# A nanobody against a PilZ domain: reading the interface one substitution at a time

## The chemical problem at this site

The target is a PilZ domain-containing protein from Succinivibrionaceae, and the binder is a nanobody. PilZ domains are best known as bacterial sensors of the signalling molecule cyclic di-GMP. The site poses a mixed problem. Nonpolar side chains are exposed on its strands and loops, but lysines, arginines and acidic residues lie close by. A binder has to cover the greasy surface without leaving charges unpaired or set against their own kind.

Structures and outcomes alike are computed here; none has been measured.

Target sequence: MSGNKERRTFIRVELPIECRVILKGSVYDAKCLDLSATGMSLLLKNGSLAVGDSIQVISDDADDMPHIDAQAKVVRVIDPRSCKYGIKFEE

Starting nanobody sequence: QVQLQESGGGLVQAGGSLRLSCAASGNTSSVVAMGWYRQAPGKEREFVAGIIFGFTNYADSVKGRFTISRDNAKNTVYLQMNSLKPEDTAVYYCAAQKFGDEPLYWGQGTQVTVSS

Predicted starting complex, target first:
């Protein structure tokens, strides 16, 4: 019975979230397209990233604090033509 | 190690409401995701609602009827269930996940029974 596997669904959000990416002091606008406890998919609005880049991701929350302010590493280029990347959160 | 304690389940008539609570205790500072799953008899456990970094997601079957929220000061997540249907009858499980970690922590479940 496959329902007993540890592939029980991760808690995830699939909606565009505006965010900023900081790489080596430069700031880029981005959208988070898919978010989990371990990482996200990013769509960069300007600039580009490469696998292995260390970045900071900050959500553009209008409230008193960003919901996301995390260090991350680019682990995958999903679509270089549309600047879509996979990132993994780091401590 | 995180312990999850659900409460608020029970018996309710169709069209009624219940509010579930799940309190997290232990080493909770890195818990960034909490949510609810449910399992009806003879069915697989399914996602109901989740909140991660303050963002919410819902299964299609509960959108517009259920609302998830989190009180970070109490490390407690809530599920407000309105317009309940007999099809919502299930054991509801709380789940939590730490930043950067794949394994989920699970509660022991609370029974929700919706009578027609």
């Amino acid at each position: 019975m496959s329902g007993n596997k540890e592939r029980r669904t991760f808690i995830r959000v699939e909606l565009p979230i505006e965010c900023r990416v900081i790489l080596k002091g430069s700031v880029y606008d981005a959208k988070c397209l898919d978010l989990s406890a371990t990482g996200m998919s990013l769509l960069l609005k300007n600039g580009s990233l490469a696998v292995g880049d260390s970045i900071q991701v900050i959500s553009d929350d209008a409230d008193d604090m960003p919901h996301i302010d995390a260090q991350a590493k680019v682990v995958r280029v999903i679509d270089p033509r549309s600047c879509k990347y996979g990132i993994k959160f780091e401590e | 190690q995180v312990q999850l304690q659900e409460s608020g389940g029970g018996l309710v008539q169709a069209g009624g409401s219940l509010r579930l609570s799940c309190a997290a205790s232990g080493n909770t500072s890195s818990v960034v995701a909490m949510g609810w799953y449910r399992q009806a008899p003879g069915k697989e456990r399914e996602f109901v609602a989740g909140i991660i970094f303050g963002f919410t997601n819902y299964a299609d079957s509960v959108k517009g009827r259920f609302t998830i929220s989190r009180d970070n000061a109490k490390n407690t997540v809530y599920l407000q269930m309105n317009s309940l249907k007999p099809e919502d009858t299930a054991v509801y499980y709380c789940a939590a996940q730490k930043f950067g970690d794949e394994p989920l922590y699970w509660g022991q479940g609370t029974q929700v029974t919706v009578s027609s």

Residues are numbered sequentially along each chain, not by an antibody scheme. In the starting model, the binder's CDR2 residues Ile52, Phe53 and Phe55 cover target residues including Val13, Leu35 and Ile68. CDR3 reaches Ala37 and Phe89, and framework Tyr37 meets Thr9 and Ile11. This nanobody is the first parent sequence.

## CDR2 and the tip of CDR3

The first design combines Gly54Arg in CDR2 with Phe99Trp in CDR3. Gly54 has no lasting contact with the target, while Phe99 lies against the target's Ala70, Phe89 and Glu91. The pair is predicted to destabilize the complex by a large margin, and the parent sequence stands. The model finds no reliable placement for either new side chain, so there are no contacts to interpret. The bulk of Trp99 may be hard to accommodate, but Arg54 could equally be responsible.

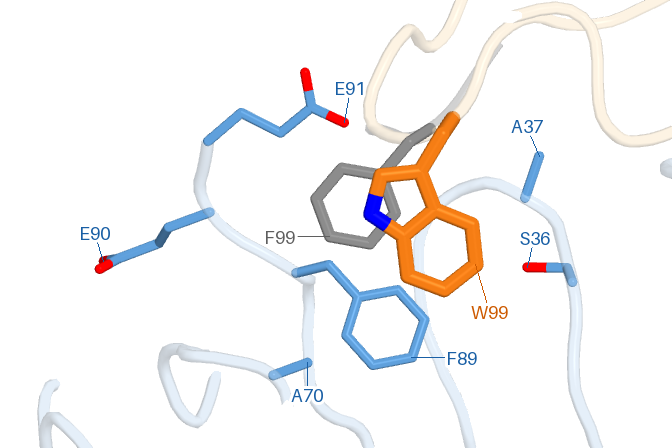
Close-up of Phe99Trp, with the old side chain in gray, the new one in orange and target residues Ser36, Ala37, Ala70, Phe89, Glu90 and Glu91 in blue. Each close-up shows one of several predicted models, with close polar atoms joined by dashes; the text goes by what most predictions agree on, which may be fewer bonds.

Phe55Thr and Asn57Phe come next, both in CDR2. Phe55 contacts the target's Val13, Ile17, Leu35 and Ile68; Asn57 touches Val13 and its side chain hydrogen-bonds to the backbone of Arg12. Predicted binding is weaker, so neither substitution is kept. The pose shifts: Thr55 meets only Pro66, while Phe57 covers Val13 and Leu15. Elsewhere, binder Glu102 gains a salt bridge with target Lys88, and Tyr37 and Leu104 reach Phe10. A likely reason for the loss is that small, polar Thr55 replaces little of the nonpolar contact Phe55 made.

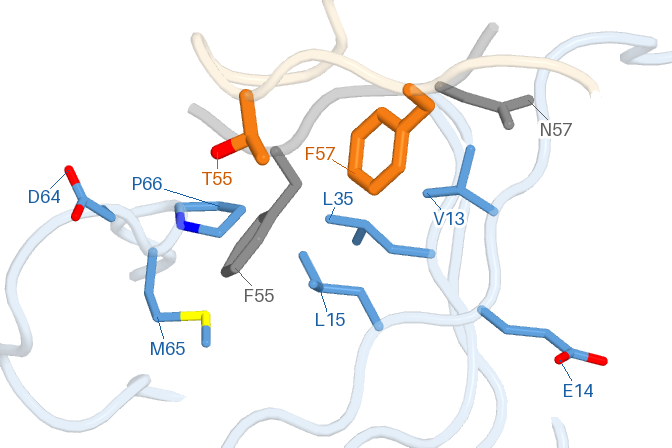
Close-up of Phe55Thr and Asn57Phe, with target residues Val13, Glu14, Leu15, Leu35, Asp64, Met65 and Pro66.

Another design pairs Phe53Tyr in CDR2 with Glu102Ile in CDR3. Phe53 sits against the target's Leu35, Ile68 and Phe89, whereas Glu102 only grazes Thr38. This design underperforms the parent sequence in silico, and the parent is unchanged. Tyr53 keeps Leu35 alone, and Ile102 still only grazes Thr38. The added hydroxyl probably suits this nonpolar patch poorly, though the two substitutions are not separated.

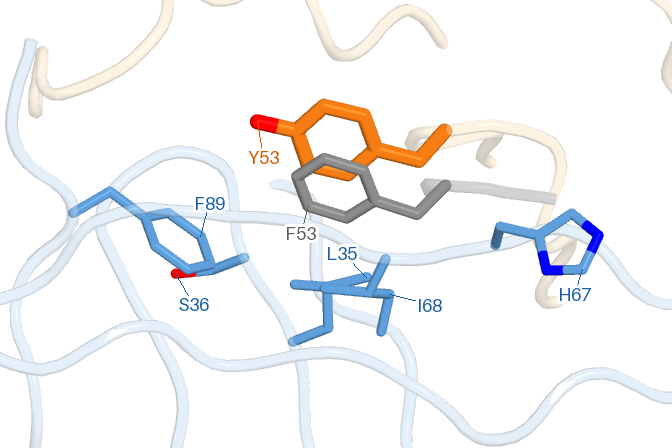
Close-up of Phe53Tyr, with target residues Leu35, Ser36, His67, Ile68 and Phe89.

Three substitutions then arrive together: Ile52Asp, Gly100Asp and Glu102Arg. Ile52 rests on the target's Ile11, Val13, Leu35 and Ser36. Gly100 pairs backbone to backbone with Ala37, and Glu102 makes only its marginal contact with Thr38. The design falls far behind the parent sequence in the prediction and is dropped. None of the three new residues has a trustworthy position. A plausible contributor is the negative charge of Asp52 in a largely nonpolar setting, but the blame cannot be divided.

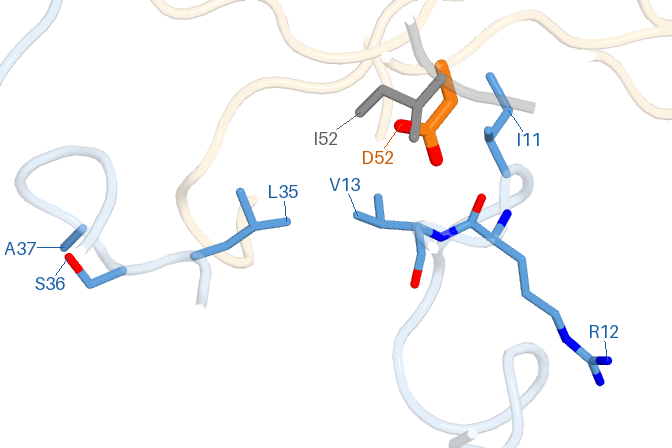
Close-up of Ile52Asp, with target residues Ile11, Arg12, Val13, Leu35, Ser36 and Ala37.

## The start of CDR2 and the far end of CDR3

Gly50His and Leu104Arg form the next design. Gly50 brushes the target's Ile11, and Leu104 brushes Thr9. The prediction sees no clear difference from the parent sequence, which is retained. His50 now packs against Ile11, and the side chain of Arg104 hydrogen-bonds to Thr9 and to the backbone of Glu6. The pose also moves: binder Glu44 gains a salt bridge with Lys5, while Ala33 loses Ile11 and both Ile52 and Phe55 lose Val13. New polar contacts may simply be offset by lost nonpolar ones.

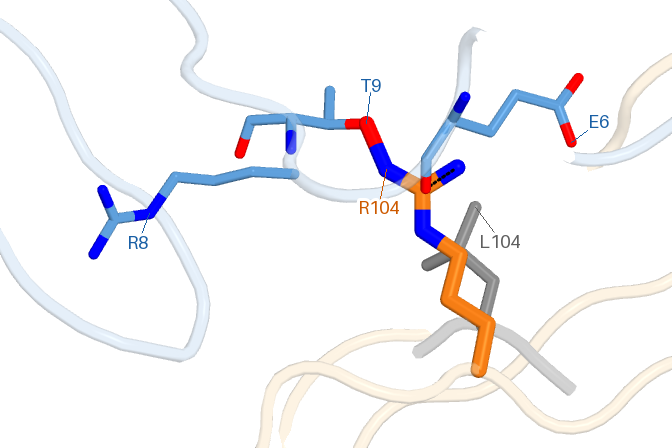
Close-up of Leu104Arg, with target residues Glu6, Arg8 and Thr9.

Phe53Ser and Phe55Leu return to CDR2. Phe53 covers the target's Leu35, Ile68 and Phe89; Phe55 covers Val13, Ile17, Leu35 and Ile68. The design comes out behind in the prediction, leaving the parent sequence as it was. Ser53 has no stable contact, while Leu55 lies on Val13, Leu15 and Pro66. The short, polar serine is a reasonable suspect, since it leaves Phe53's nonpolar partners without that cover, but this design does not isolate it.

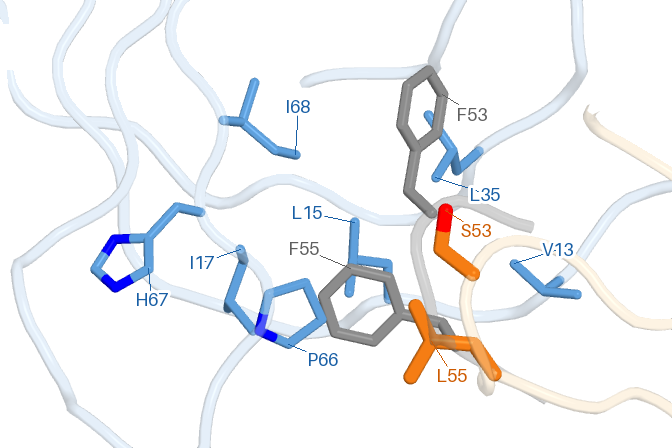
Close-up of Phe55Leu and Phe53Ser, with target residues Val13, Leu15, Ile17, Leu35, Pro66, His67 and Ile68.

In CDR3, Pro103Glu is joined by Leu104Ile. Pro103 has no settled partner on the target, and Leu104 just reaches Thr9. The pair is predicted to stabilize the complex, and both substitutions carry forward into a new parent sequence. In a shifted pose, Glu103 lightly touches Ser2 and Ile104 packs against Phe10, as do binder Tyr37 and Gln97; Asn57 lets go of Val13. Greater nonpolar contact around Phe10 probably helps, although the share owed to each substitution is unknown.

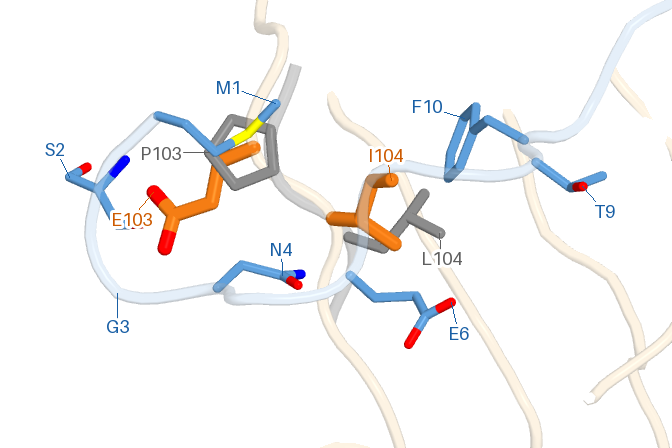
Close-up of Leu104Ile and Pro103Glu, with target residues Met1, Ser2, Gly3, Asn4, Glu6, Thr9 and Phe10.

## The middle of CDR3 and position 53

Gly100Tyr stands alone in its design. Gly100 contributes a backbone-to-backbone hydrogen bond with the target's Ala37. Predicted binding is essentially unchanged, so the parent sequence keeps its glycine. Tyr100 preserves that bond and adds contacts with Phe89, Glu90 and Glu91, and Ile104 gains Thr9. Neighboring Phe99, however, loses Ala70 and Glu91. The new aromatic contacts may largely replace those of Phe99 rather than add to them.

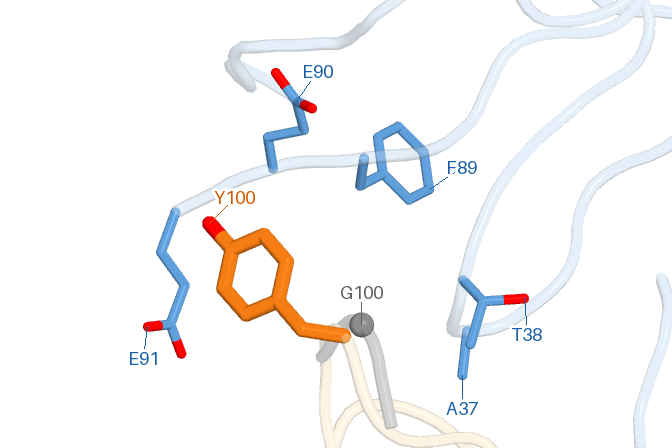
Close-up of Gly100Tyr, with target residues Ala37, Thr38, Phe89, Glu90 and Glu91.

Phe53Trp is combined with Glu103Ser. Phe53 still spans the target's Leu35, Ile68 and Phe89, and Glu103 has its slight contact with Ser2. Predicted binding is weaker, and the parent sequence remains in place. Trp53 retains Leu35 and Phe89 but not Ile68, and Ser103 touches nothing consistently. As the pose shifts, Phe55 gains Leu15 and Pro66 but loses His67, Asn57 regains Val13, and Tyr37 loses Phe10. The larger ring system may fit less well than phenylalanine, with the change at 103 a possible second cause.

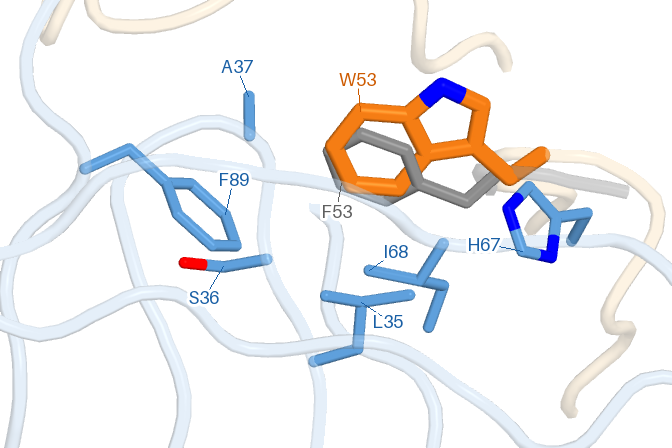
Close-up of Phe53Trp, with target residues Leu35, Ser36, Ala37, His67, Ile68 and Phe89.

Phe53Gln and Ala96Ile follow. Phe53 has the same three target partners as before, and Ala96 skims Phe10. The design underperforms in silico, and neither substitution is adopted. Gln53 contacts only Pro66, and Ile96 has no steady partner. Phe55 picks up Leu15, Met65 and Pro66 but gives up Leu35 and His67, while Ile52 loses Ala37. Placing a polar amide where an aromatic ring met nonpolar residues is the likeliest problem, though Ile96 may contribute.

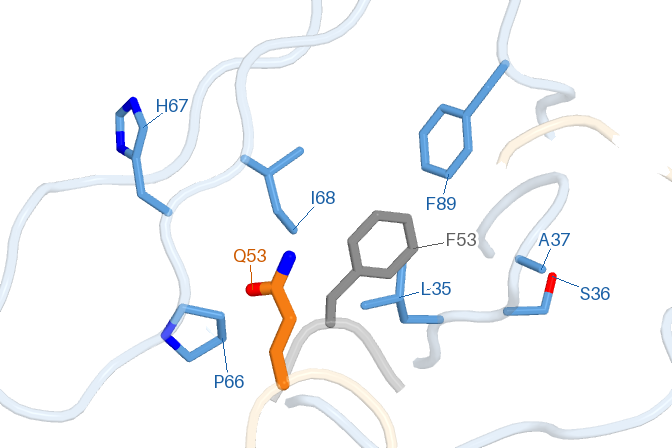
Close-up of Phe53Gln, with target residues Leu35, Ser36, Ala37, Pro66, His67, Ile68 and Phe89.

Phe99Ile is a single substitution at the CDR3 tip, where Phe99 touches the target's Ala70, Phe89 and Glu91. It outperforms the parent sequence in silico and becomes part of the new parent. Ile99 contacts Phe89 alone, so the contacts themselves do not explain the gain. One inference is that a smaller nonpolar side chain is easier to accommodate here.

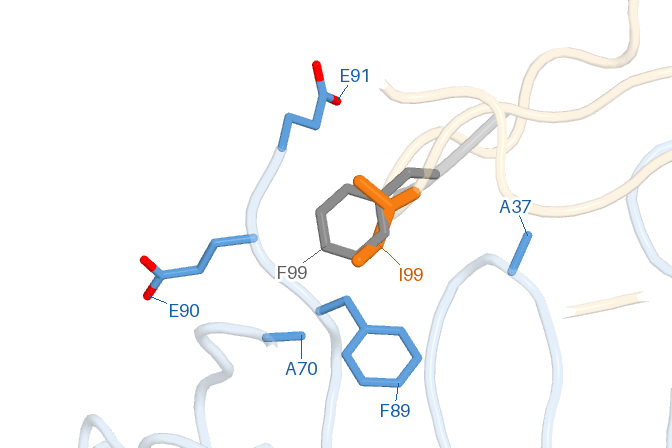
Close-up of Phe99Ile, with target residues Ala37, Ala70, Phe89, Glu90 and Glu91.

## The center of CDR2 and the acidic pair in CDR3

The next design carries Ile52Leu, Asp101Ser and Glu102Asp. In the current parent, Ile52 covers the target's Ile11, Val13, Leu35, Ser36 and Ala37. Asp101 lies near the like-charged Glu91, and Glu102 rests on Thr38. The trio comes out ahead in the prediction, and all three substitutions are carried forward. Leu52 keeps every partner and adds Arg12; Ser101 lightly touches Thr38 and Glu91; Asp102 forms a salt bridge with Arg7. Improved charge matching is a sensible explanation, but Leu52 may also matter.

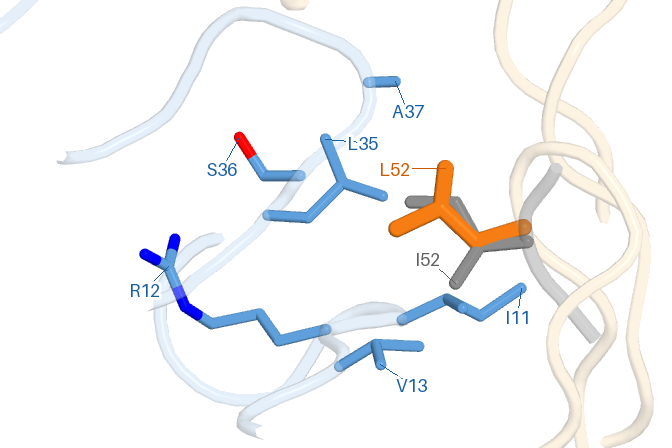
Close-up of Ile52Leu, with target residues Ile11, Arg12, Val13, Leu35, Ser36 and Ala37.

Phe55Leu and Asn57Leu now appear together. Phe55 contacts the target's Val13, Ile17, Leu35, His67 and Ile68, and the side chain of Asn57 hydrogen-bonds to the backbone of Arg12. Predicted binding is stronger, and both leucines enter the parent sequence. Leu55 sits against Val13, Met65 and Pro66, and Leu57 against Val13. Phe53 also gains Pro66 and a backbone-to-backbone hydrogen bond with His67. Exchanging a polar side chain for a nonpolar one beside Val13 may help, but the two leucines cannot be credited separately.

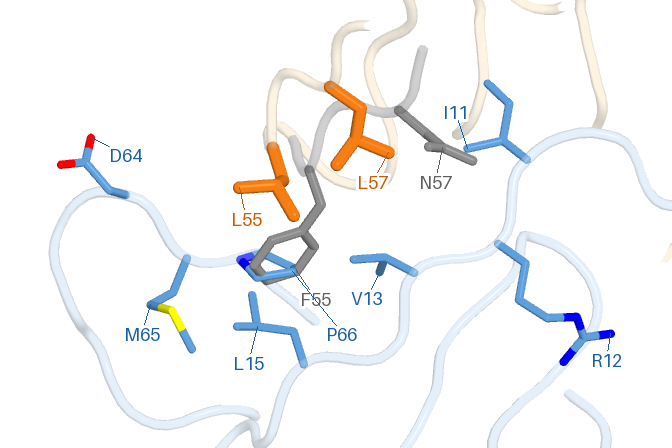
Close-up of Phe55Leu and Asn57Leu, with target residues Ile11, Arg12, Val13, Leu15, Asp64, Met65 and Pro66.

## The outer side of CDR2

Leu55Glu, Leu57Phe and Ala96Val make up another design. Leu55 meets the target's Val13, Met65 and Pro66, Leu57 meets Val13, and Ala96 skims Phe10. The prediction is a near tie, and the parent sequence is kept. Glu55 contacts Met65 and Pro66 but also lies against Asp64, a like charge. Phe57 holds Val13 and adds Leu15 and Pro66, while Val96 behaves much as alanine did. Extra nonpolar contact at 57 may be offsetting the charge clash at 55.

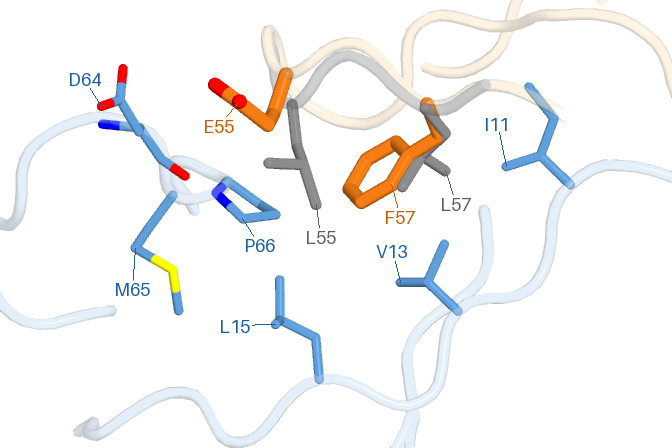
Close-up of Leu55Glu and Leu57Phe, with target residues Ile11, Val13, Leu15, Asp64, Met65 and Pro66.

Leu57Arg is paired with Ala96Arg. Leu57 rests on the target's Val13, and Ala96 has only slight contact with Phe10. The design is predicted to destabilize the complex strongly, so the parent sequence is again unchanged. The side chain of Arg57 hydrogen-bonds to the backbone of Arg12 but no longer packs on Val13, and Arg96 still only skims Phe10. Binder residues Val32 and Phe47 lose Ala37 and Ile11. Adding positive charge near Arg12 is probably unfavorable, although Arg96 may share the blame.

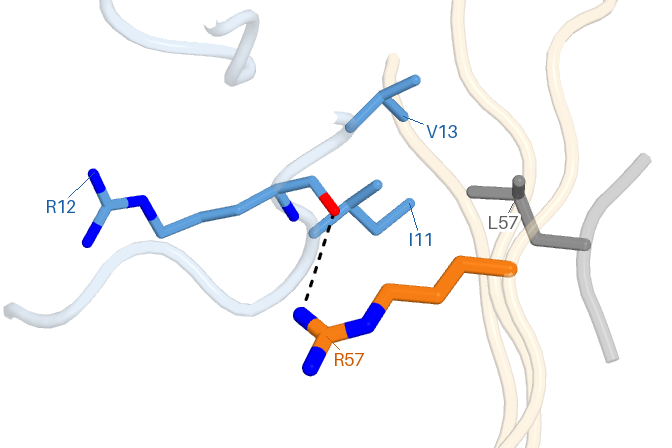
Close-up of Leu57Arg, with target residues Ile11, Arg12 and Val13.

Phe53Ile, Leu55Ile and Lys98His form one more design. Phe53 covers the target's Leu35, Pro66, Ile68 and Phe89 and shares a backbone hydrogen bond with His67. Leu55 touches Val13, Met65 and Pro66, and Lys98 grazes Ala37. The design falls well behind the parent sequence in silico and is not adopted. Ile53 retains only Leu35 and Pro66; Ile55 trades Met65 for Leu15; His98 changes little; and Phe47 loses Ile11. The smaller, non-aromatic side chain at 53 probably covers too little, but the three effects remain entangled.

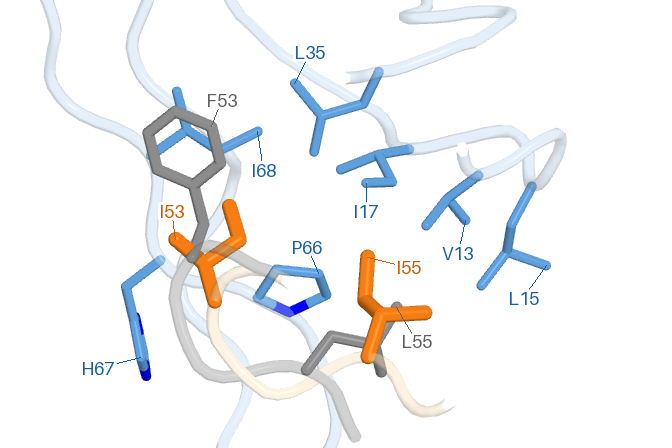
Close-up of Phe53Ile and Leu55Ile, with target residues Val13, Leu15, Ile17, Leu35, Pro66, His67 and Ile68.

## The assembled interface

The overall best is the design that introduced Leu55 and Leu57. It also carries Leu52, Ile99, Ser101, Asp102, Glu103 and Ile104, and is predicted to bind far more strongly than the starting nanobody, with a confidently modelled interface.

Final nanobody sequence: QVQLQESGGGLVQAGGSLRLSCAASGNTSSVVAMGWYRQAPGKEREFVAGILFGLTLYADSVKGRFTISRDNAKNTVYLQMNSLKPEDTAVYYCAAQKIGSDEIYWGQGTQVTVSS

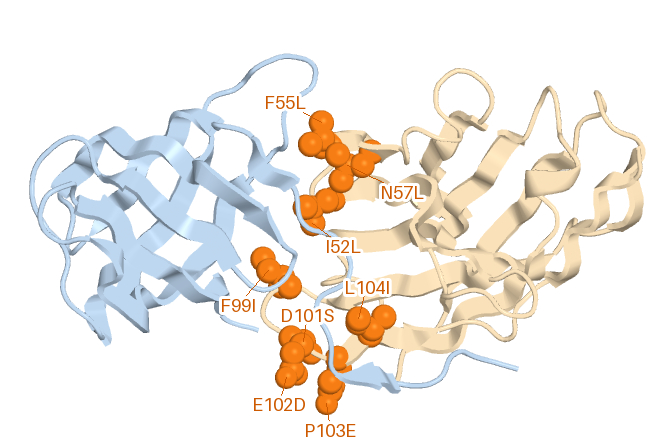
The whole final complex, with the target in pale blue, the binder in pale orange and the side chains that differ from the start as orange spheres.

## What this target wants from a binder

The predictions favor a nonpolar CDR2. Position 53 is best left as phenylalanine: tyrosine, serine, tryptophan, glutamine and isoleucine all appear in weaker designs, and all lose contact with the target's Ile68, though each had companion substitutions. Position 52 suits leucine or isoleucine against Ile11 and Leu35, and a charge there looks risky. Leucines at 55 and 57 work well together beside Val13 and Pro66. Position 55 is not simply greasy, since glutamate with Phe57 breaks even, but arginine at 57 is best avoided.

In CDR3, isoleucine at 99 is the clearest lesson because it was changed alone: a compact nonpolar residue facing Phe89 is favored over phenylalanine, and tryptophan appears only in a much weaker design. Position 100 accepts glycine or tyrosine about equally, with the backbone bond to Ala37 preserved. Ile104 offers nonpolar contact to Phe10, and in the final model Glu103 forms a salt bridge with Lys5.

Charge should be placed by neighborhood. The predictions favor acidic side chains near Lys5 and perhaps Arg7, although the Asp102 salt bridge with Arg7 is not among the final model's contacts. They give reason to avoid acids beside Glu91 or Asp64. Framework residues also contribute: Tyr37 meets Phe10, Phe47 meets Ile11, and Trp106 meets Glu6, so a new binder should preserve that support while its loops are changed.